# A nanobody against a Staphylococcus IS110 family transposase

The target was an IS110 family transposase from Staphylococcus, possibly just one domain of the protein.

Target sequence: MNYLGVDISKRSSVVAHYHNDQFQREFTIQNNKNGYNYLLKYLNDLDYLQIIFESTGIYSRGMTRFCRINQINYIEMNPLEAKFRT

The binder was a 121-residue nanobody, numbered here sequentially along its chain.

Starting design: QVQLVESGGGLVQAGGSLRLSCAASGFAVSTASVYWYRQAPGKEREWVAAILFHSGSLRYADSVKGRFTISRDNAKNTVYLQMNSLKPEDTAVYYCNVDYQYSDGSVTDYWGQGTQVTVSA

Modelled complex:
């Protein structure tokens, strides 16, 4: 089971990858075509993938579109849900 | 222009220690997350340790926690892996790796050539 936790900011996003609860890698992408292309390449070989991110209004729309277009399972947490999980 | 060169590998008896070095050029190690991976013969490459730029955190695979320590020397532009209490299972080629982000948002993975570590019983 592969999980990506994504911290979405205005121009960039920090991606943390875990596999079976073990840290694998953390990296930053720009919130642009090149950044999402790198992310797609990174995810290509991962099975049982889920992406998790907090809804940040207009800044999270790109990640939502990315997941829908590429048929990736995702959870978009509202700010209240993210607060209770800390 | 970005290059990573590993060194410090060798033959050591079980229970021994080695320090690996990853010398970087073309970027400052202080501005990147740097990873150590290893690959044993016939096995897939596995992650070992990381020093993360964004959080400043040190991360370790469960198999090496308490035995290995990652560190960075910014003046020498070098990342180290101190390996203590070595076991035969630690025998592998060790690689350092970085994700380098260009100004246009493209990302390229760079790998060193690797350094062999052999732990005899």
């Amino acid at each position: 089971m592969n999980y990506l936790g994504v911290d979405i900011s205005k121009r960039s996003s920090v991606v943390a990858h875990y596999h079976n609860d073990q840290f694998q890698r953390e990296f930053t992408i720009q919130n642009n075509k090149n950044g999402y292309n790198y992310l797609l390449k990174y995810l290509n070989d991962l099975d049982y993938l889920q992406i998790i991110f907090e809804s940040t209004g207009i800044y999270s729309r790109g990640m939502t579109r990315f997941c829908r277009i590429n048929q990736i399972n995702y959870i978009e947490m509202n700010p209240l849900e993210a607060k209770f999980r800390t | 222009q970005v290059q990573l060169v590993e060194s410090g590998g060798g033959l050591v008896q079980a229970g021994g220690s080695l320090r690996l070095s990853c010398a970087a050029s073309g970027f400052a190690v202080s501005t990147a997350s740097v990873y150590w991976y290893r690959q044993a013969p016939g096995k897939e490459r596995e992650w070992v340790a990381a020093i993360l730029f964004h959080s400043g955190s040190l991360r370790y695979a469960d198999s090496v926690k308490g035995r290995f320590t990652i560190s960075r020397d910014n003046a020498k532009n070098t990342v180290y892996l101190q390996m203590n209490s070595l076991k035969p299972e630690d025998t592998a080629v060790y690689y350092c790796n970085v994700d380098y982000q260009y100004s246009d948002g493209s990302v390229t993975d760079y790998w060193g050539q690797g350094t062999q570590v052999t732990v005899s019983a």

The site on the target comprised a strand running from F23 to Q30, nearby strand residues V14 and Y18, loop residue N32, and a helix carrying N34, G35, Y38 and Y42. All structures and binding effects here came from computation, not experiment. Each variant was made from the best design so far, called the template. Mutated positions always belong to the binder, and their contact partners to the target.

## CDR3 and CDR1 at the helix and strand

The first mutation was V to I at position 107, where the CDR3 valine packed against Y38. Computed binding went up, and the variant became the template. Isoleucine kept that contact, its extra carbon probably fitting the aromatic ring more snugly.

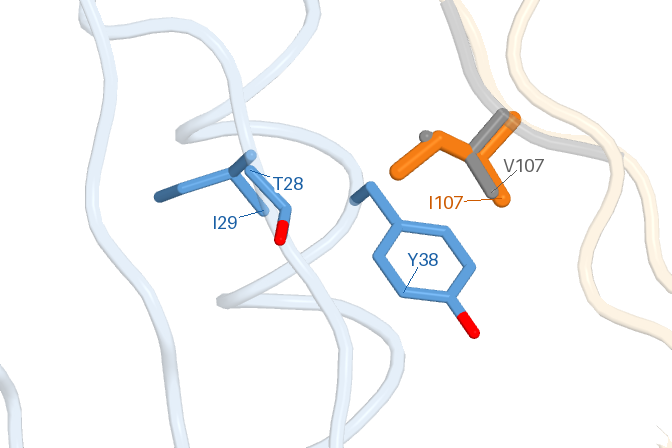
V to I at position 107 near target I29 and Y38, with the old side chain gray, the new one orange and target residues blue. Only one of the repeated predictions is pictured each time, with dashes for its possible hydrogen bonds; a bond that most other predictions lack is treated as absent in the text.

Next came Y to H at position 35 in CDR1. The tyrosine lay against F23 and R25 and hydrogen-bonded to the E26 backbone. The variant scored far below the template. No reliable pose emerged, so lost packing from the smaller ring was only a possible cause in this setting.

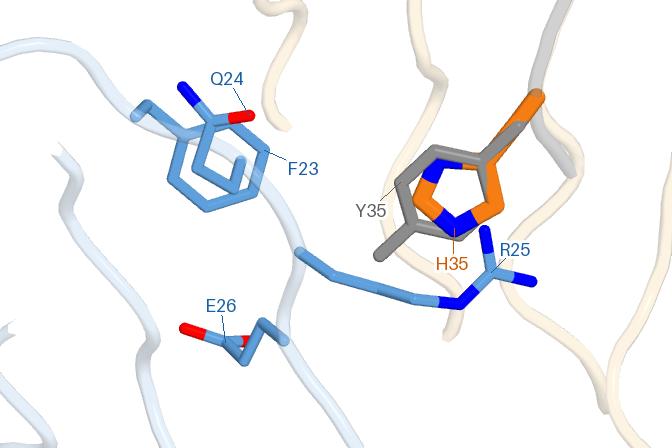
Y to H at position 35, laid onto the earlier pose beside target F23, R25 and E26.

One variant combined L to K at position 52, D to N at 99, Y to F at 102 and D to E at 104. L52 had packed on F23 and E26, while D99 formed a salt bridge with R25 and a hydrogen bond with Y38. Y102 grazed Q30, and D104 made backbone hydrogen bonds with N32 and N34. Predicted binding was sharply reduced, with no dependable pose. Removing the charge facing R25 was one suspect among several.

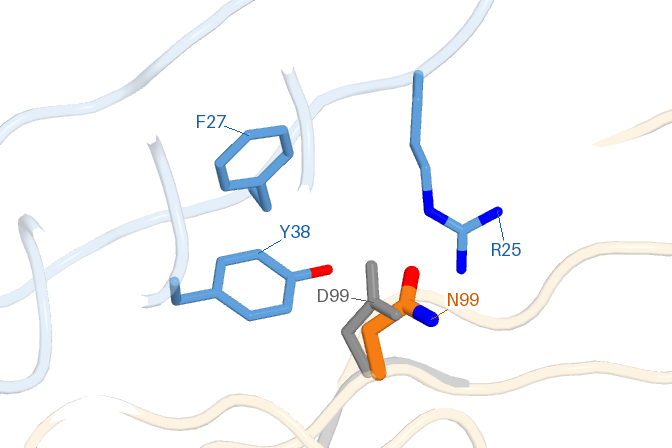
D to N at position 99, laid onto the earlier pose near target R25, F27 and Y38.

Another joined H to V at position 54, V to D at 98, Q to S at 101 and G to K at 105. Q101 had hydrogen-bonded to Q30 and the T28 backbone; the others only brushed the target. This set was predicted to be strongly deleterious and gave no trustworthy pose. Serine may have been too short to replace glutamine, though no mutation was isolated.

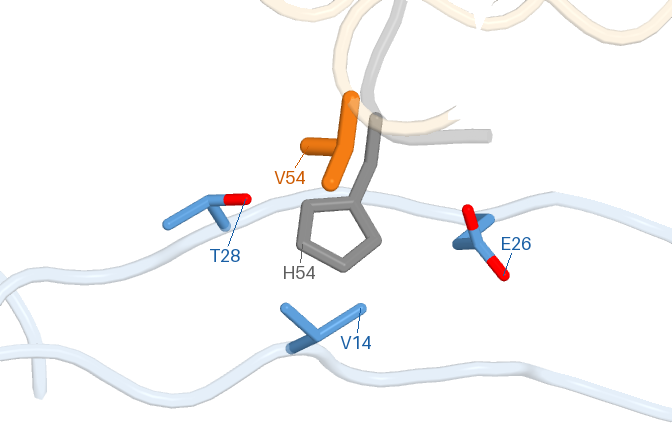
H to V at position 54, with target V14, E26 and T28.

D to M at position 109 replaced a CDR3 hydrogen bond partner of Y38. It was predicted to be neutral and was not kept. Methionine only skimmed R25 and Y38. Binder I107 gained packing on I29 while binder S103 lost a backbone hydrogen bond to Q30, so gains and losses may have cancelled.

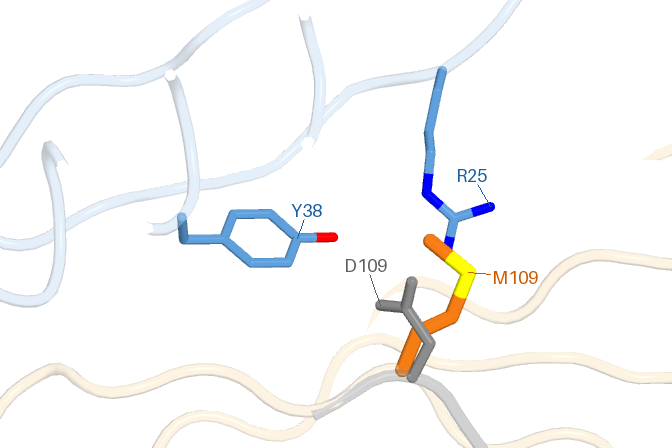
D to M at position 109, with target R25 and Y38.

S to Q at position 33 and Y to F at 35 came with L to D at 52 and S to P at 106. S33 had lightly touched E26, Y35 and L52 lay on the strand, and S106 rested on N34. The variant badly underperformed in silico and could not be placed confidently. Plausible liabilities included the lost tyrosine hydroxyl and an acid beside target E26.

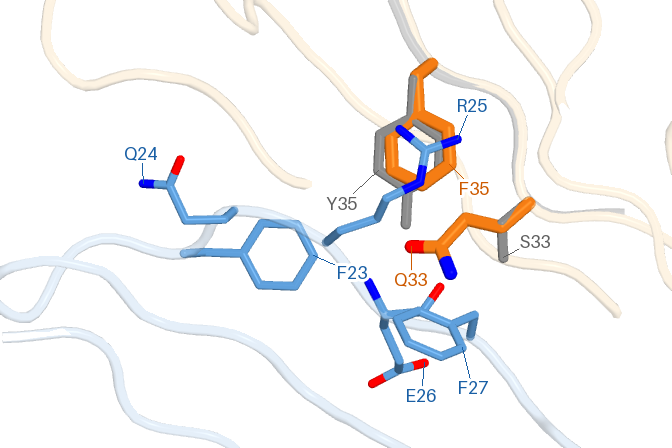
Y to F at position 35 and S to Q at 33, laid onto the earlier pose along target F23 to F27.

D to G at position 104 altered the residue whose backbone bonded to N32 and N34. Computed binding fell steeply, leaving no convincing pose. Glycine can make the same backbone bonds, but its flexibility may have unsettled the loop.

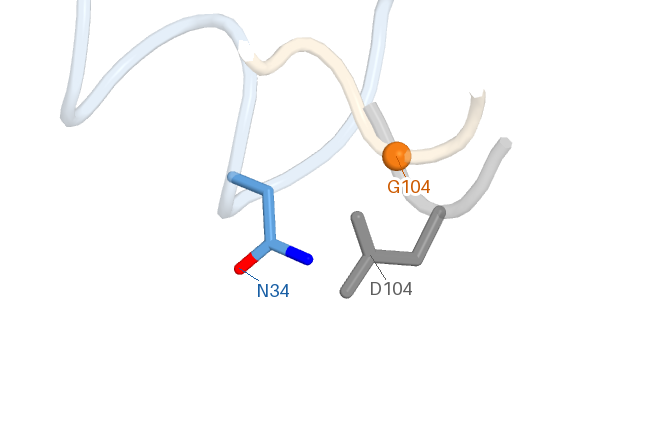
D to G at position 104, with target N34.

## Around target E26 and R25

S to N at position 33 lengthened a CDR1 residue that scarcely reached E26. Predicted binding was essentially unchanged, and the template stayed. Asparagine added a hydrogen bond to the E26 backbone, perhaps worth little more than the bond to water it displaced.

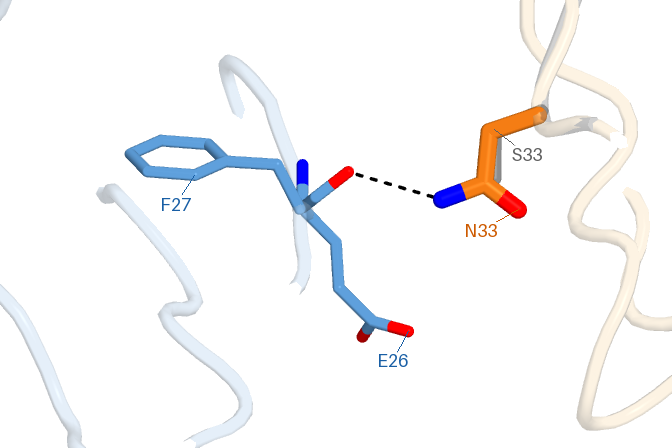
S to N at position 33, with target E26 and F27.

D to L at position 99 replaced the acid that bonded to R25 and Y38. The variant scored below the template. Leucine packed on R25, F27 and Y38, binder I107 reached I29, and binder D109 took up a salt bridge with R25. These contacts apparently fell short of replacing the original polar ones.

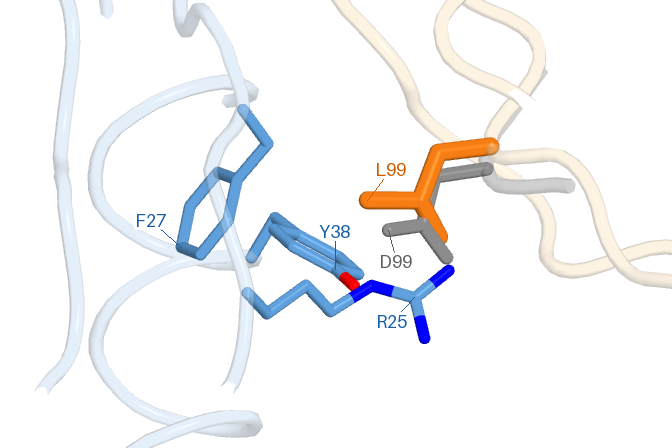
D to L at position 99, with target R25, F27 and Y38.

A to V at position 32, which had no steady contact, was then combined with S to N at 33, Y to H at 35 and D to M at 109. The old S33 and Y35 faced the strand around E26, and D109 bonded to Y38. The variant outperformed the template in silico, and all four mutations were carried forward.

V32 still made no steady contact. N33 and H35 both bonded to the E26 backbone, H35 packed on R25, and M109 lay against R25 and Y42. Elsewhere, binder Y37 bonded to the Q24 backbone, W47 packed on Q24 and R59 bonded to Y18, while L52 left F23 and S103 lost its bond to Q30. Three of these mutations had been neutral or deleterious alone, suggesting that they worked jointly or depended on V32.

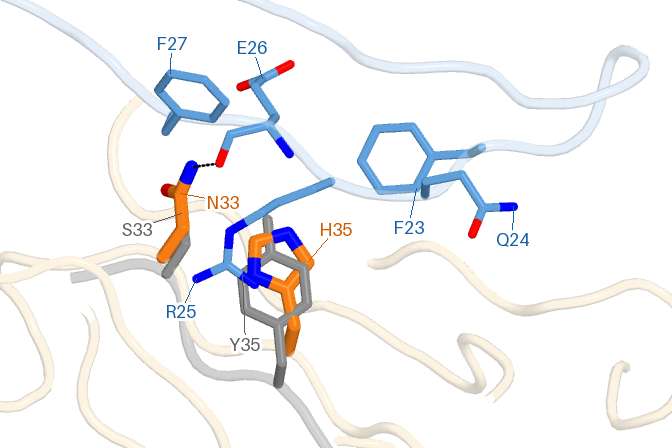
Y to H at position 35 and S to N at 33, along target F23 to F27.

Within CDR3, D to N at position 99 accompanied Y to F at 102, S to N at 103 and S to K at 106. D99 had held R25 and Y38, Y102 and S103 grazed Q30, and S106 met N34. Predicted binding dropped heavily, with no credible pose. The lost salt bridge was again a possible, unisolated cause.

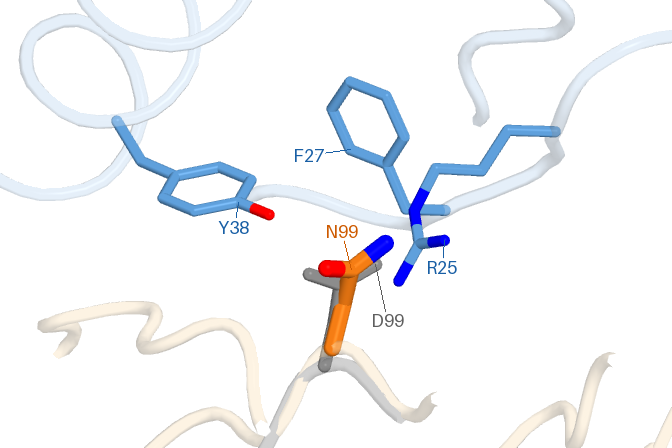
D to N at position 99, laid onto the earlier pose beside target R25 and Y38.

The next variant carried H to Y at position 35, Q to V at 101, I to V at 107 and M to Q at 109. H35 had contacted R25 and E26; Q101, T28 and Q30; I107, I29 and Y38; and M109, R25 and Y42. It scored far below the template. Y35 regained F23 and Q109 bonded to Y38, but V101 lost the glutamine's hydrogen bonds and V107 lost I29. The framework's contacts with Q24 also disappeared, so the cost was probably shared.

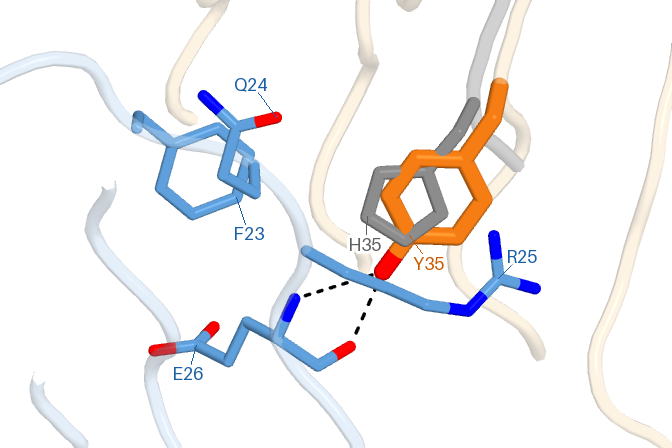
H to Y at position 35, with target F23, Q24, R25 and E26.

H to Y at position 35 was also tried alone, replacing the ring that met R25 and the E26 backbone. Computed binding went down. Tyrosine kept those contacts and added F23, but binder W47 lost Q24, R59 lost Y18, and D99 stopped packing on Y38. The larger ring may have shifted the fit. The preferred residue here thus depended on the rest of the binder.

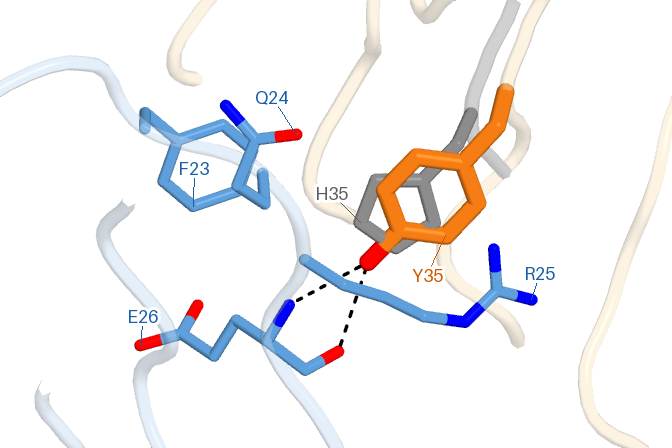
H to Y at position 35 alone, beside target F23 to E26.

N to M at position 33 came with R to P at 59, G to L at 105 and S to G at 106. N33 had bonded to the E26 backbone, R59 engaged Y18 and F23, and G105 and S106 sat by N34. The combination was predicted to be severely deleterious and yielded no reliable pose. Lost hydrogen bonds or a distorted backbone could each have contributed.

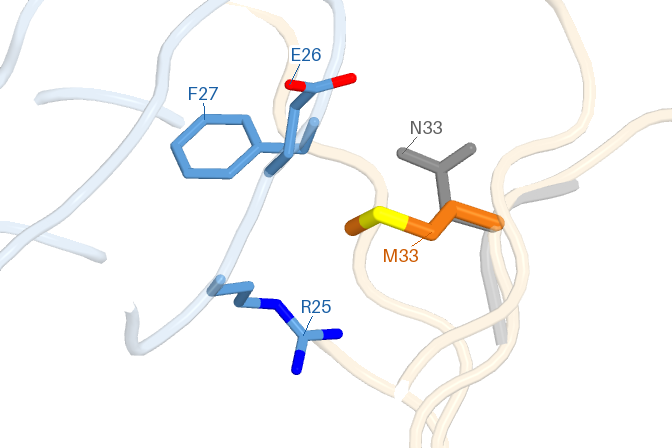
N to M at position 33, laid onto the earlier pose near target R25, E26 and F27.

D to I at position 99 put a branched hydrocarbon where the acid had engaged R25 and Y38. Predicted binding was greatly reduced, and the pose was uncertain. Like leucine, isoleucine could not pair with the arginine's charge. Its larger penalty might have reflected its shape or the newer template, which lacked D109 as a substitute partner.

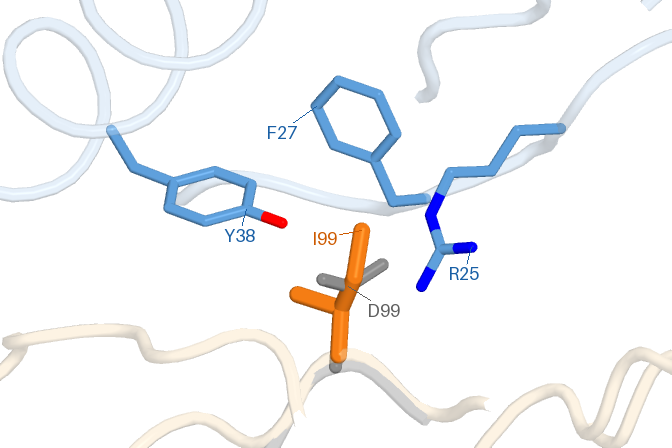
D to I at position 99, laid onto the earlier pose near target R25, F27 and Y38.

## The CDR2 and CDR3 loops

F to V at position 53 changed a CDR2 residue with no steady target contact. It was predicted to be beneficial and entered the template. Valine made no steady contact either, so the contacts did not explain the gain.

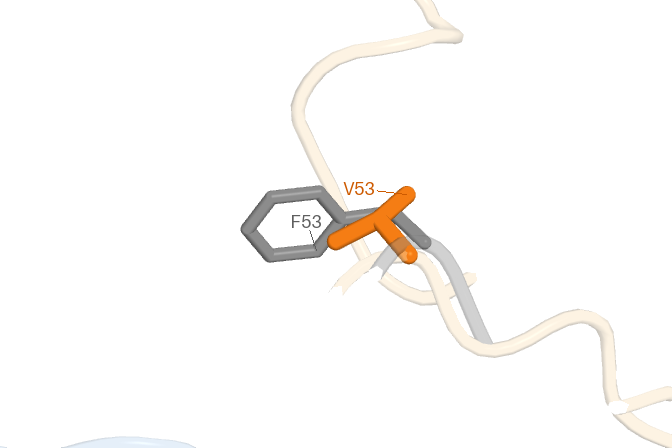
F to V at position 53, with no target residue close enough to draw.

D to G at position 104 was retried on this template, where the aspartate had a further hydrogen bond to N34 besides its backbone bonds. The variant scored far lower. The backbone bonds survived, but the additional bond vanished and binder S106 no longer packed on N34. Both glycine results suggested that the aspartate helped hold the loop in place.

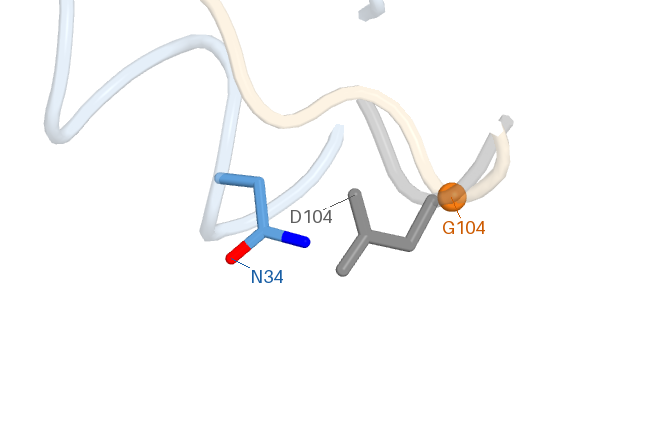
D to G at position 104, beside target N34.

Y to G at position 102 removed a ring that only brushed Q30. Computed binding went down markedly. Glycine had no steady contact, and binder S106 again lost N34, suggesting that the tyrosine mainly supported the shape of CDR3.

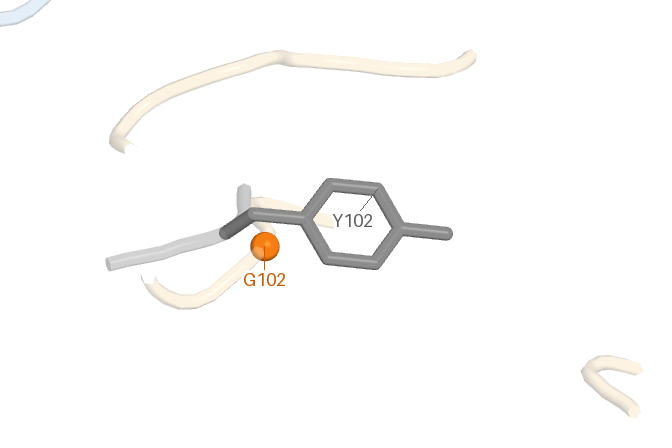
Y to G at position 102, with no target residue near enough to show.

L to P at position 52 was combined with N to D at 97, D to V at 99 and D to G at 104. L52 had packed on E26, N97 and D99 bonded to R25, and D104 held N32 and N34. The variant underperformed greatly in silico, without a confident pose. Glycine at 104 had been costly alone, so the others' effects could not be separated.

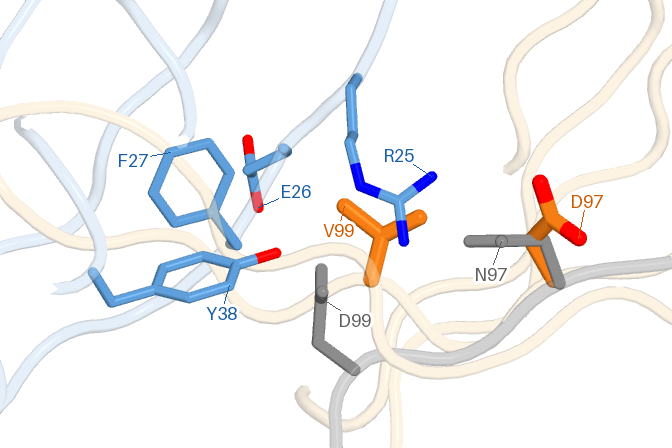
D to V at position 99 and N to D at 97, laid onto the earlier pose near target R25, E26 and Y38.

## The whole interface

The best design carried V32, N33, H35, V53, I107 and M109 as its changes. It scored far above the starting design, with a moderately confident predicted interface.

Final design: QVQLVESGGGLVQAGGSLRLSCAASGFAVSTVNVHWYRQAPGKEREWVAAILVHSGSLRYADSVKGRFTISRDNAKNTVYLQMNSLKPEDTAVYYCNVDYQYSDGSITMYWGQGTQVTVSA

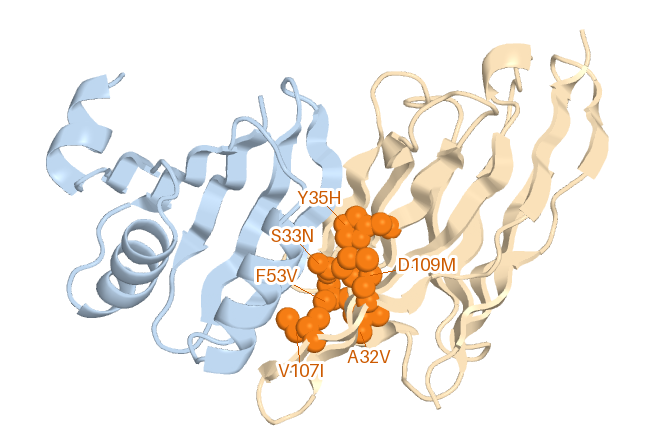
The final complex, with the target pale blue, the binder pale orange and the changed side chains as orange spheres.

The predictions favored surrounding target R25 with an acid at binder position 99, which also bonded to Y38, supported by hydrogen bonds from Y37 and N97. Along the strand, they favored polar groups that reached the target backbone, from binder N33, H35, Y37 and Q101, with W47 and R59 covering F23. Histidine at 35 was preferred only alongside the mutations that arrived with it. Toward the helix, the favored design placed hydrophobic I107 against I29 and Y38, M109 against R25 and Y42, and polar D104 against N32 and N34.

The predictions argued against hydrophobic residues at binder position 99 and glycine at 102 or 104. They also cautioned against treating lightly contacting loop residues as dispensable, since these may shape the loop that holds the target.